# Nanobody recognition of a helix and strand surface on a DUF1499 protein

The site on this bacterial DUF1499 domain-containing protein posed a problem of mixed chemistry. Along a helix and the neighbouring strands, nonpolar side chains lay among charges of both signs, so a binder had to cover the former while leaving the latter paired or solvated.

Target sequence: MFNFSGTRPTNLGVKDGKLTACPGTPNCVNSQSSNNQFKIDPLPAVAISTLRKVIESMERTTIIEATDNYLYAEFKTPLMGYVDDVEFYLDPNENVLHVRSASRLGKSDLGLNRKRVEQIRAKLK

Starting nanobody (VHH) sequence: EVKLVESGGGLVQPGGSLRLSCAASGFTFSQVSMAWYRQTPGKQRDLVADIFISGNTFYGDSVKGRFTISRDNTKNTVYLQMNSLKPEDTAVYYCTAPSQGFSGGGGGGISWGQGTQVTVSS

Computed backbone of the complex, before any changes:
Amino acid sequence: MFNFSGTRPTNLGVKDGKLTACPGTPNCVNSQSSNNQFKIDPLPAVAISTLRKVIESMERTTIIEATDNYLYAEFKTPLMGYVDDVEFYLDPNENVLHVRSASRLGKSDLGLNRKRVEQIRAKLK
Amino acid sequence: EVKLVESGGGLVQPGGSLRLSCAASGFTFSQVSMAWYRQTPGKQRDLVADIFISGNTFYGDSVKGRFTISRDNTKNTVYLQMNSLKPEDTAVYYCTAPSQGFSGGGGGGISWGQGTQVTVSS
Repeated sequence: MFNFSGTRPTNLGVKDGKLTACPGTPNCVNSQSSNNQFKIDPLPAVAISTLRKVIESMERTTIIEATDNYLYAEFKTPLMGYVDDVEFYLDPNENVLHVRSASRLGKSDLGLNRKRVEQIRAKLK
Repeated sequence: EVKLVESGGGLVQPGGSLRLSCAASGFTFSQVSMAWYRQTPGKQRDLVADIFISGNTFYGDSVKGRFTISRDNTKNTVYLQMNSLKPEDTAVYYCTAPSQGFSGGGGGGISWGQGTQVTVSS
């Protein structure tokens, strides 16, 4: 069975206070998007160290990058090994934790990226 | 086979310093993020510091400002400089690397060294 991990994107991160826009396929959510298809509410502002503990408690995660205001993690699906790239940006101006969660491969995620963000929101409370 | 060997632990007085080293082999060192964790008896392992392939670093709240992680890709070694040590820093310190790229539940899929004891006591 092929591994569906794909190649780690090189265009992620924060540029001019913004996470990367969603690419148009219905397998991405972004709290900074104005498009209702991709829009999701930002998360509560928490320290990246707090967020990291929550992410590390979740199954099938790997932290790829973390700074005082940014965290990037990979989440892998259990059976097929698809990877979702999940980024967080602690915005000093808006006092919120912005989030982008996007499937690396494929066209549809069956709502997984939105569900994952809501799971994380619940764990941050 | 991934191999991680920690060294540099010991007994030190409060306010003192130690430098830990971790010699790594069995993988392409420059392509892997490295970390230090620590564990006190009866507690879960806690993150101390990360150093990512980007060169960026991340520190646990309790050590930020006192500890510095660094790496030397020519020697396949990661370091932890520990300054202003406190009794609360007493623990076994572990060097880590991801063994398969993904993990869950607090360390599955991570390669660990054998650990080096750091004891901060008067």

Every structure and effect on binding described here was computed from a modelled interface, and none was measured. Residues are numbered sequentially along each chain, without an antibody numbering scheme. Each variant was made from, and compared with, the best design at that point, called the current lead.

In the starting complex, the binder's CDR2 presented two phenylalanines, Phe52 and Phe58, among the polar residues Asp50, Ser54 and Asn56. Framework residues Tyr37, Leu47, Asp61 and Lys64 met target Glu56, Arg52, Ser49 and Asp68, respectively. CDR3 formed hydrogen bonds, largely through its backbone, with target Glu56, Thr61 and Thr62.

## Position 52 and the middle of CDR3

Under the paired changes phenylalanine 52 to leucine and serine 103 to glycine, the binder's predicted affinity moved downward. Phe52 had rested on the target strand from Ile63 to Ala66, while Ser103 had hydrogen bonded to the backbone of target Thr61. The variant could not be placed reliably on the target, and this comparison alone could not divide the loss between the changes.

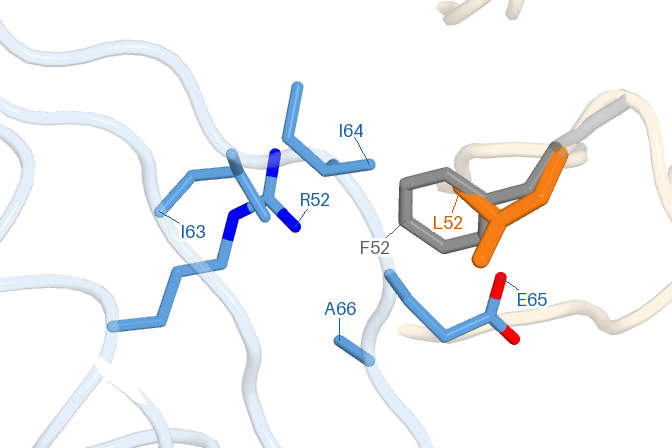
Phenylalanine 52 to leucine, overlaid on the earlier pose, with the old side chain in gray, the new one in orange, and target Arg52 and Ile63 to Ala66 in blue. Only one of the repeated predictions is pictured each time, with dashes for its possible hydrogen bonds; the text counts only contacts that most of the models share.

For phenylalanine 52 to leucine alone, the model indicated impaired binding. Again no dependable pose emerged, but the leucine was evidently sufficient for a loss. It retains nonpolar character while giving up the broad, flat ring, which suggests that shape mattered in covering this strand.

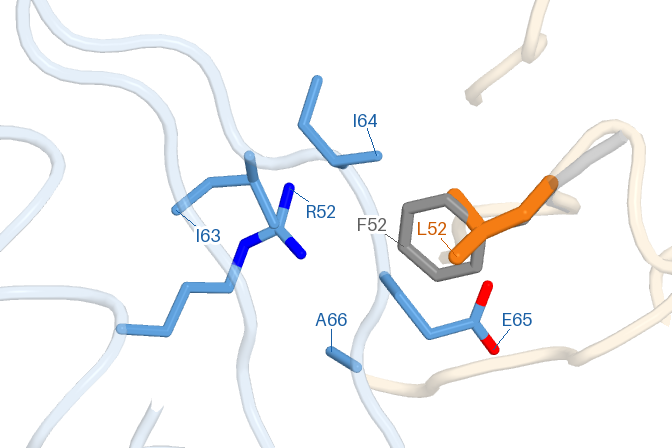
Phenylalanine 52 to leucine alone, overlaid on the earlier pose beside target Arg52 and Ile63 to Ala66.

Swapped into the current lead, phenylalanine 102 to tyrosine did not appreciably alter predicted binding. Phe102 had lain against target Lys76 and Val83 and made a backbone hydrogen bond to Thr62. The tyrosine held no persistent contact, and binder Ser103 lost a hydrogen bond to the target Thr61 backbone. These interactions apparently contributed little, and the change was not kept.

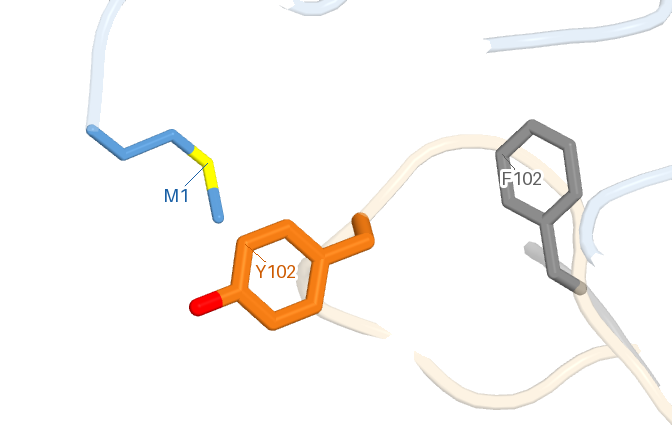
Phenylalanine 102 to tyrosine near target Met1, with the old binder superimposed on the new pose.

Against the target, glutamine 100 to proline made for an essentially unchanged binder in the prediction. Neither residue engaged the target steadily, although the same Ser103 hydrogen bond disappeared. The loop seemed to tolerate proline's restricted backbone without profiting from it, and the starting design remained the current lead.

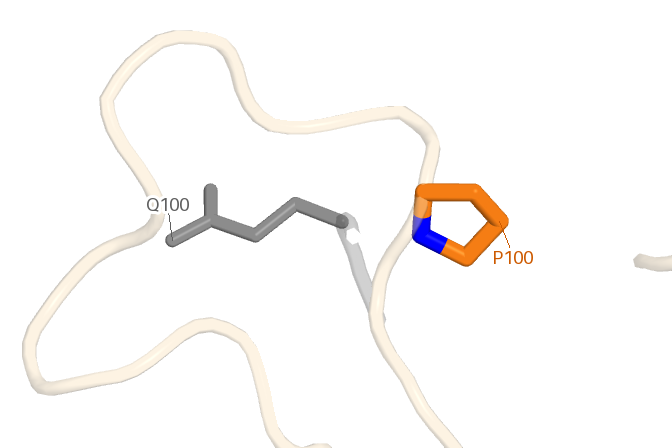
Glutamine 100 to proline, with no target residue near enough to be drawn.

## The CDR2 face and its neighbouring loops

With serine 54 to glycine and phenylalanine 58 to tyrosine, computed affinity fell. Ser54 had hydrogen bonded to target Glu65, and Phe58 had sat between Ile48, Ser49 and Arg52 of the target helix and Ala66 and Thr67 of the strand. The variant's pose was uncertain. Removing a bonding hydroxyl or adding one to a closely packed ring could each have been costly.

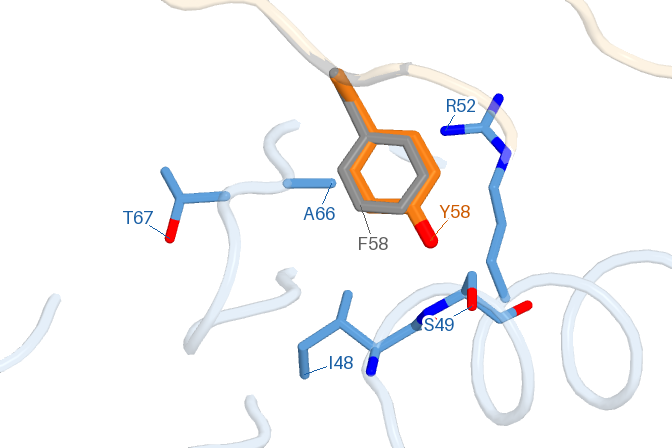
Phenylalanine 58 to tyrosine, overlaid on the earlier pose among target Ile48, Ser49, Arg52, Ala66 and Thr67.

The calculation for serine 33 to glutamine returned weaker predicted binding. This CDR1 serine had no lasting target contact and the variant had no trustworthy pose, so contacts did not explain the result. A longer side chain may have crowded the space near target Ile63 and Ile64.

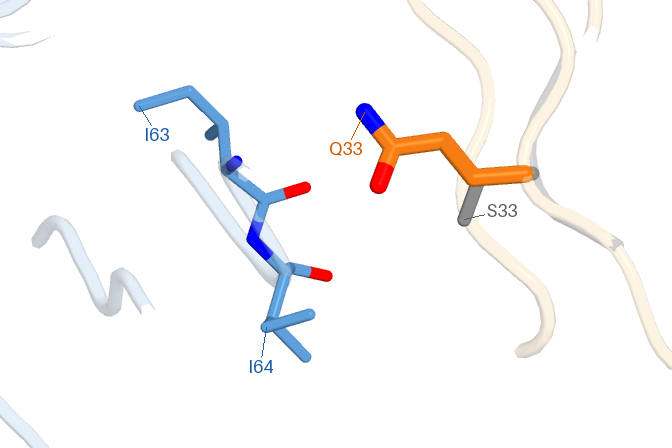
Serine 33 to glutamine, overlaid on the earlier pose near target Ile63 and Ile64.

Introduced into the current lead, aspartate 50 to histidine impaired modelled binding. Asp50 had formed a salt bridge with target Arg52, whereas the histidine variant settled into no clear binding mode. A bulkier, mostly neutral imidazole cannot replace a carboxylate opposite arginine, making the lost charge pair a likely cause.

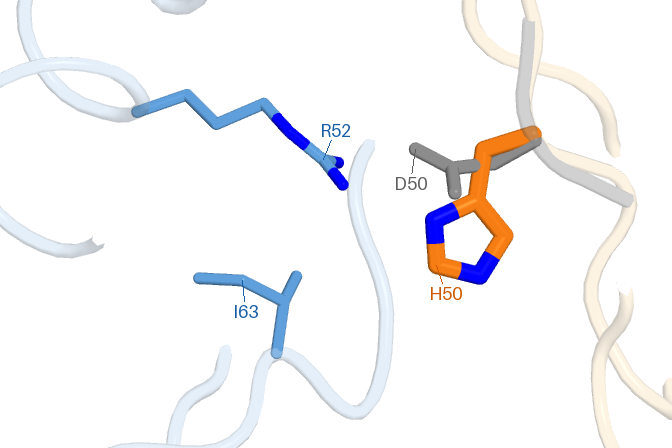
Aspartate 50 to histidine, overlaid on the earlier pose beside target Arg52 and Ile63.

Phenylalanine 102 to threonine gave a binder of about the same predicted strength. The threonine touched target Arg8 in place of Thr62, Lys76 and Val83, and binder Ser103 again lost a hydrogen bond to target Thr61. An aromatic ring thus appeared dispensable here, though the change was not carried forward.

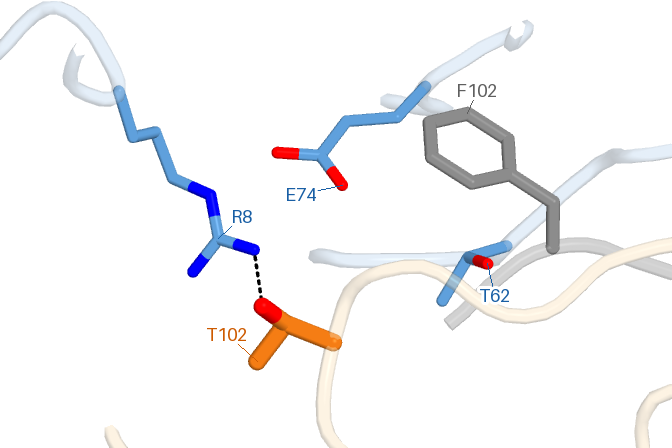
Phenylalanine 102 to threonine near target Arg8, Thr62 and Glu74, with the old binder superimposed on the new pose.

Under phenylalanine 52 to tyrosine together with phenylalanine 102 to arginine, expected affinity declined. The original rings had covered target Ile63 to Ala66, and Lys76 and Val83, respectively; their replacements could not be located with confidence. The earlier tolerance at position 102 cast suspicion on the hydroxyl at 52, but an arginine near target Lys76 might also have been unfavorable.

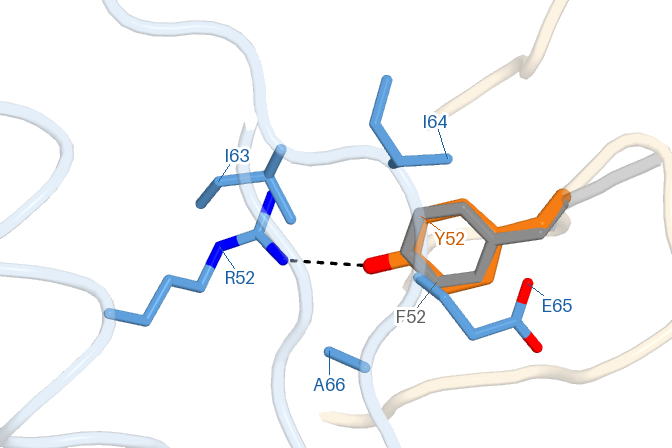
Phenylalanine 52 to tyrosine beside target Arg52 and Ile63 to Ala66.

## Position 107 and the aromatic contacts

For glycine 107 to histidine, the model reported improved binding. The glycine had made no steady contact, whereas the histidine lay against Glu56 of the target helix, and binder Tyr37 gained a hydrogen bond to target Arg52. A polar ring plausibly gave this glycine-rich stretch of CDR3 a packing surface compatible with an acidic neighbour. This variant became the current lead.

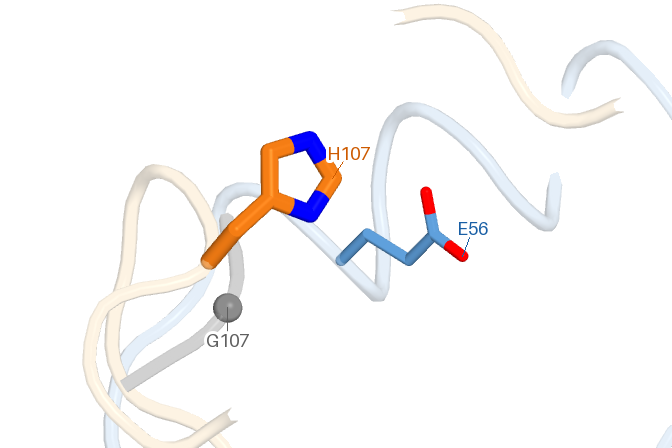
Glycine 107 to histidine beside target Glu56.

Placed in that lead, phenylalanine 52 to asparagine severely impaired predicted binding. No credible pose replaced the one in which the ring covered target Ile63 to Ala66. Asparagine is small and polar, so it probably supplied neither the area nor the nonpolar character suited to this strand.

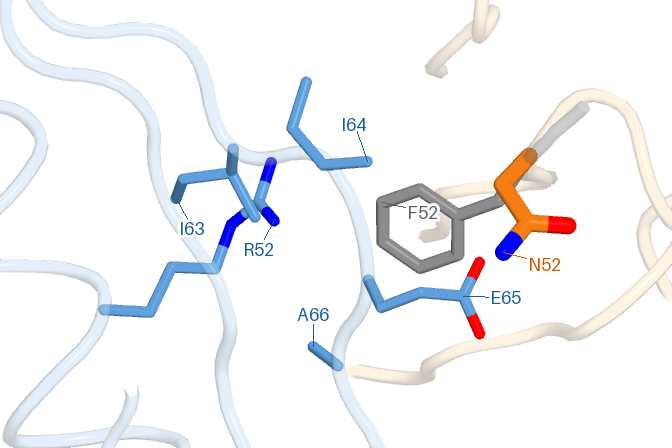
Phenylalanine 52 to asparagine, overlaid on the earlier pose beside target Arg52 and Ile63 to Ala66.

Phenylalanine 58 to arginine combined with glycine 101 to serine made for a far worse binder in the model. Phe58 had bridged the target helix and strand, and Gly101 had made a backbone hydrogen bond to target Thr62. The new contacts could not be assigned. A positive charge between target Ile48 and Arg52 would plausibly be both poorly solvated and repelled, although the serine could also have distorted CDR3.

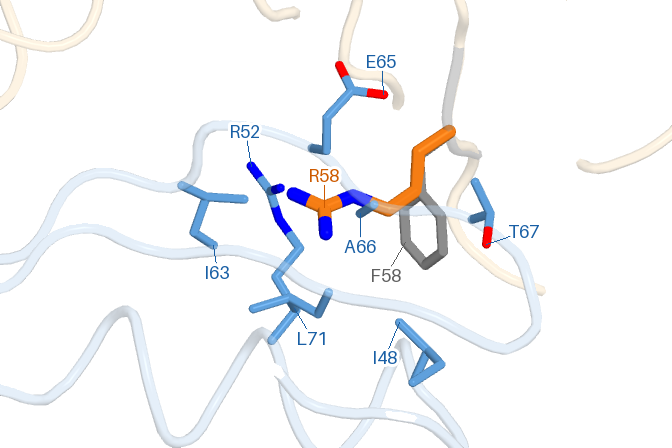
Phenylalanine 58 to arginine, overlaid on the earlier pose among target residues including Ile48, Arg52, Ala66 and Thr67.

## Polar CDR2 contacts and the flanks of CDR3

Under aspartate 50 to glutamate and isoleucine 110 to arginine, predicted affinity moved upward. Glu50 preserved the salt bridge with target Arg52, neither residue at 110 made a steady contact, and binder Pro98 came to rest against target Thr62. The longer acid may have reached its partner more comfortably, or the arginine may have rearranged the loop. Neither change was tested alone, and both joined His107 in the current lead.

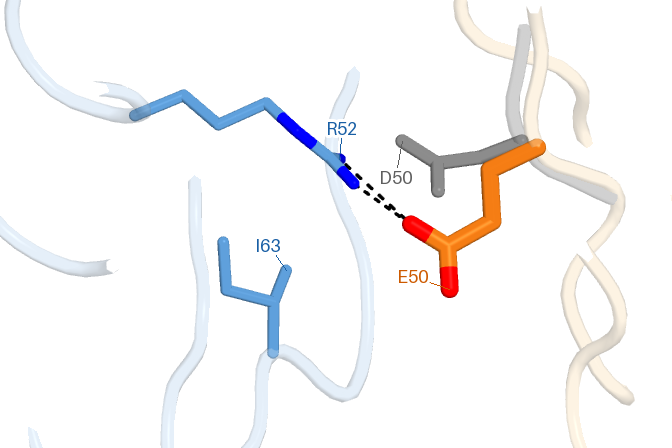
Aspartate 50 to glutamate beside target Arg52 and Ile63.

The prediction for glutamine 100 to valine was stronger binding. Like the glutamine, the valine had no persistent target contact, but the pose shifted: binder His107 now lay against target Arg60 and Glu74 and hydrogen bonded to the latter. The benefit was therefore probably indirect. A β-branched residue may have favored a loop conformation that proline, tested in an earlier background, had not. Val100 was retained.

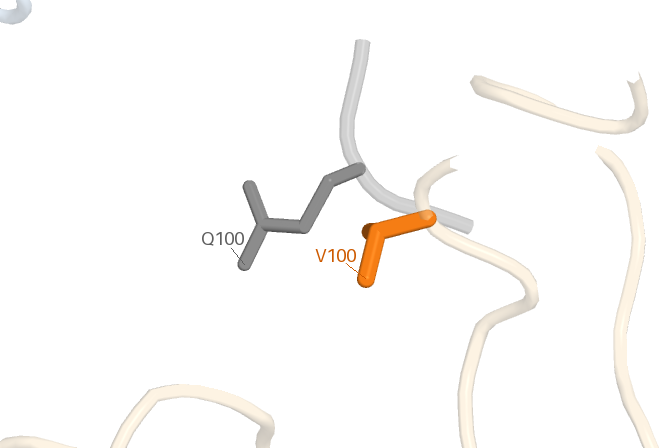
Glutamine 100 to valine, with no target residue close enough to appear.

Made in the current lead, serine 54 to glycine sharply reduced computed binding. The serine's hydrogen bond to target Glu65 vanished with nothing in its place, and binder His107 also lost its hydrogen bond to target Glu74. The hydroxyl may have helped to hold the whole interface in register, although glycine's flexibility could also have loosened CDR2. The serine was kept.

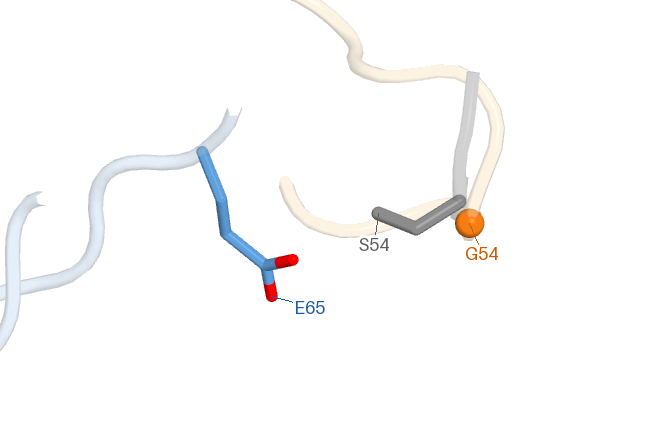
Serine 54 to glycine beside target Glu65.

## The interface as a whole

The highest-ranked design carried aspartate 50 to glutamate, glutamine 100 to valine, glycine 107 to histidine and isoleucine 110 to arginine. It was predicted to bind far better than the start, and its interface was modelled with confidence.

Final sequence: EVKLVESGGGLVQPGGSLRLSCAASGFTFSQVSMAWYRQTPGKQRDLVAEIFISGNTFYGDSVKGRFTISRDNTKNTVYLQMNSLKPEDTAVYYCTAPSVGFSGGGHGGRSWGQGTQVTVSS

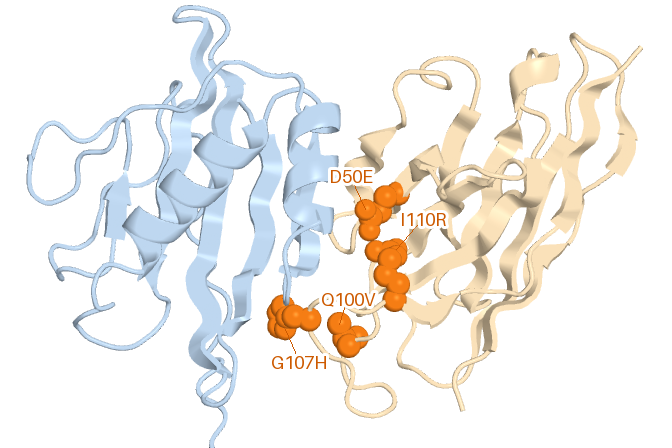
The final complex, with the target in pale blue, the binder in pale orange and the side chains that differ from the start as orange spheres.

The CDR2 and framework contacts matched those of the start, whereas CDR3 had exchanged its original contacts for new ones. His107 lay among target Arg60, Thr61, Thr62, Glu74 and Lys76, Pro98 touched target Thr62, and Gly108 paired backbone to backbone with target Thr61. Binder Arg110 sat near the like charge of target Arg52, a possible liability.

Overall, the predictions favored a binder with phenylalanine at 52 over the target strand, an acid at 50 opposite target Arg52, serine at 54 bonded to target Glu65, and histidine at 107 reaching target Glu74. They also favored phenylalanine at 58 between helix and strand, although that position was only changed alongside others. Away from direct contact, they preferred a small serine at 33 and valine at 100, while position 102 accepted tyrosine or threonine. The changes they disfavored were replacing the ring at 52 with a smaller side chain, removing the charge at 50 or the hydroxyl at 54, lengthening residue 33 and, less certainly, adding a hydroxyl to either CDR2 ring or a positive charge at 58.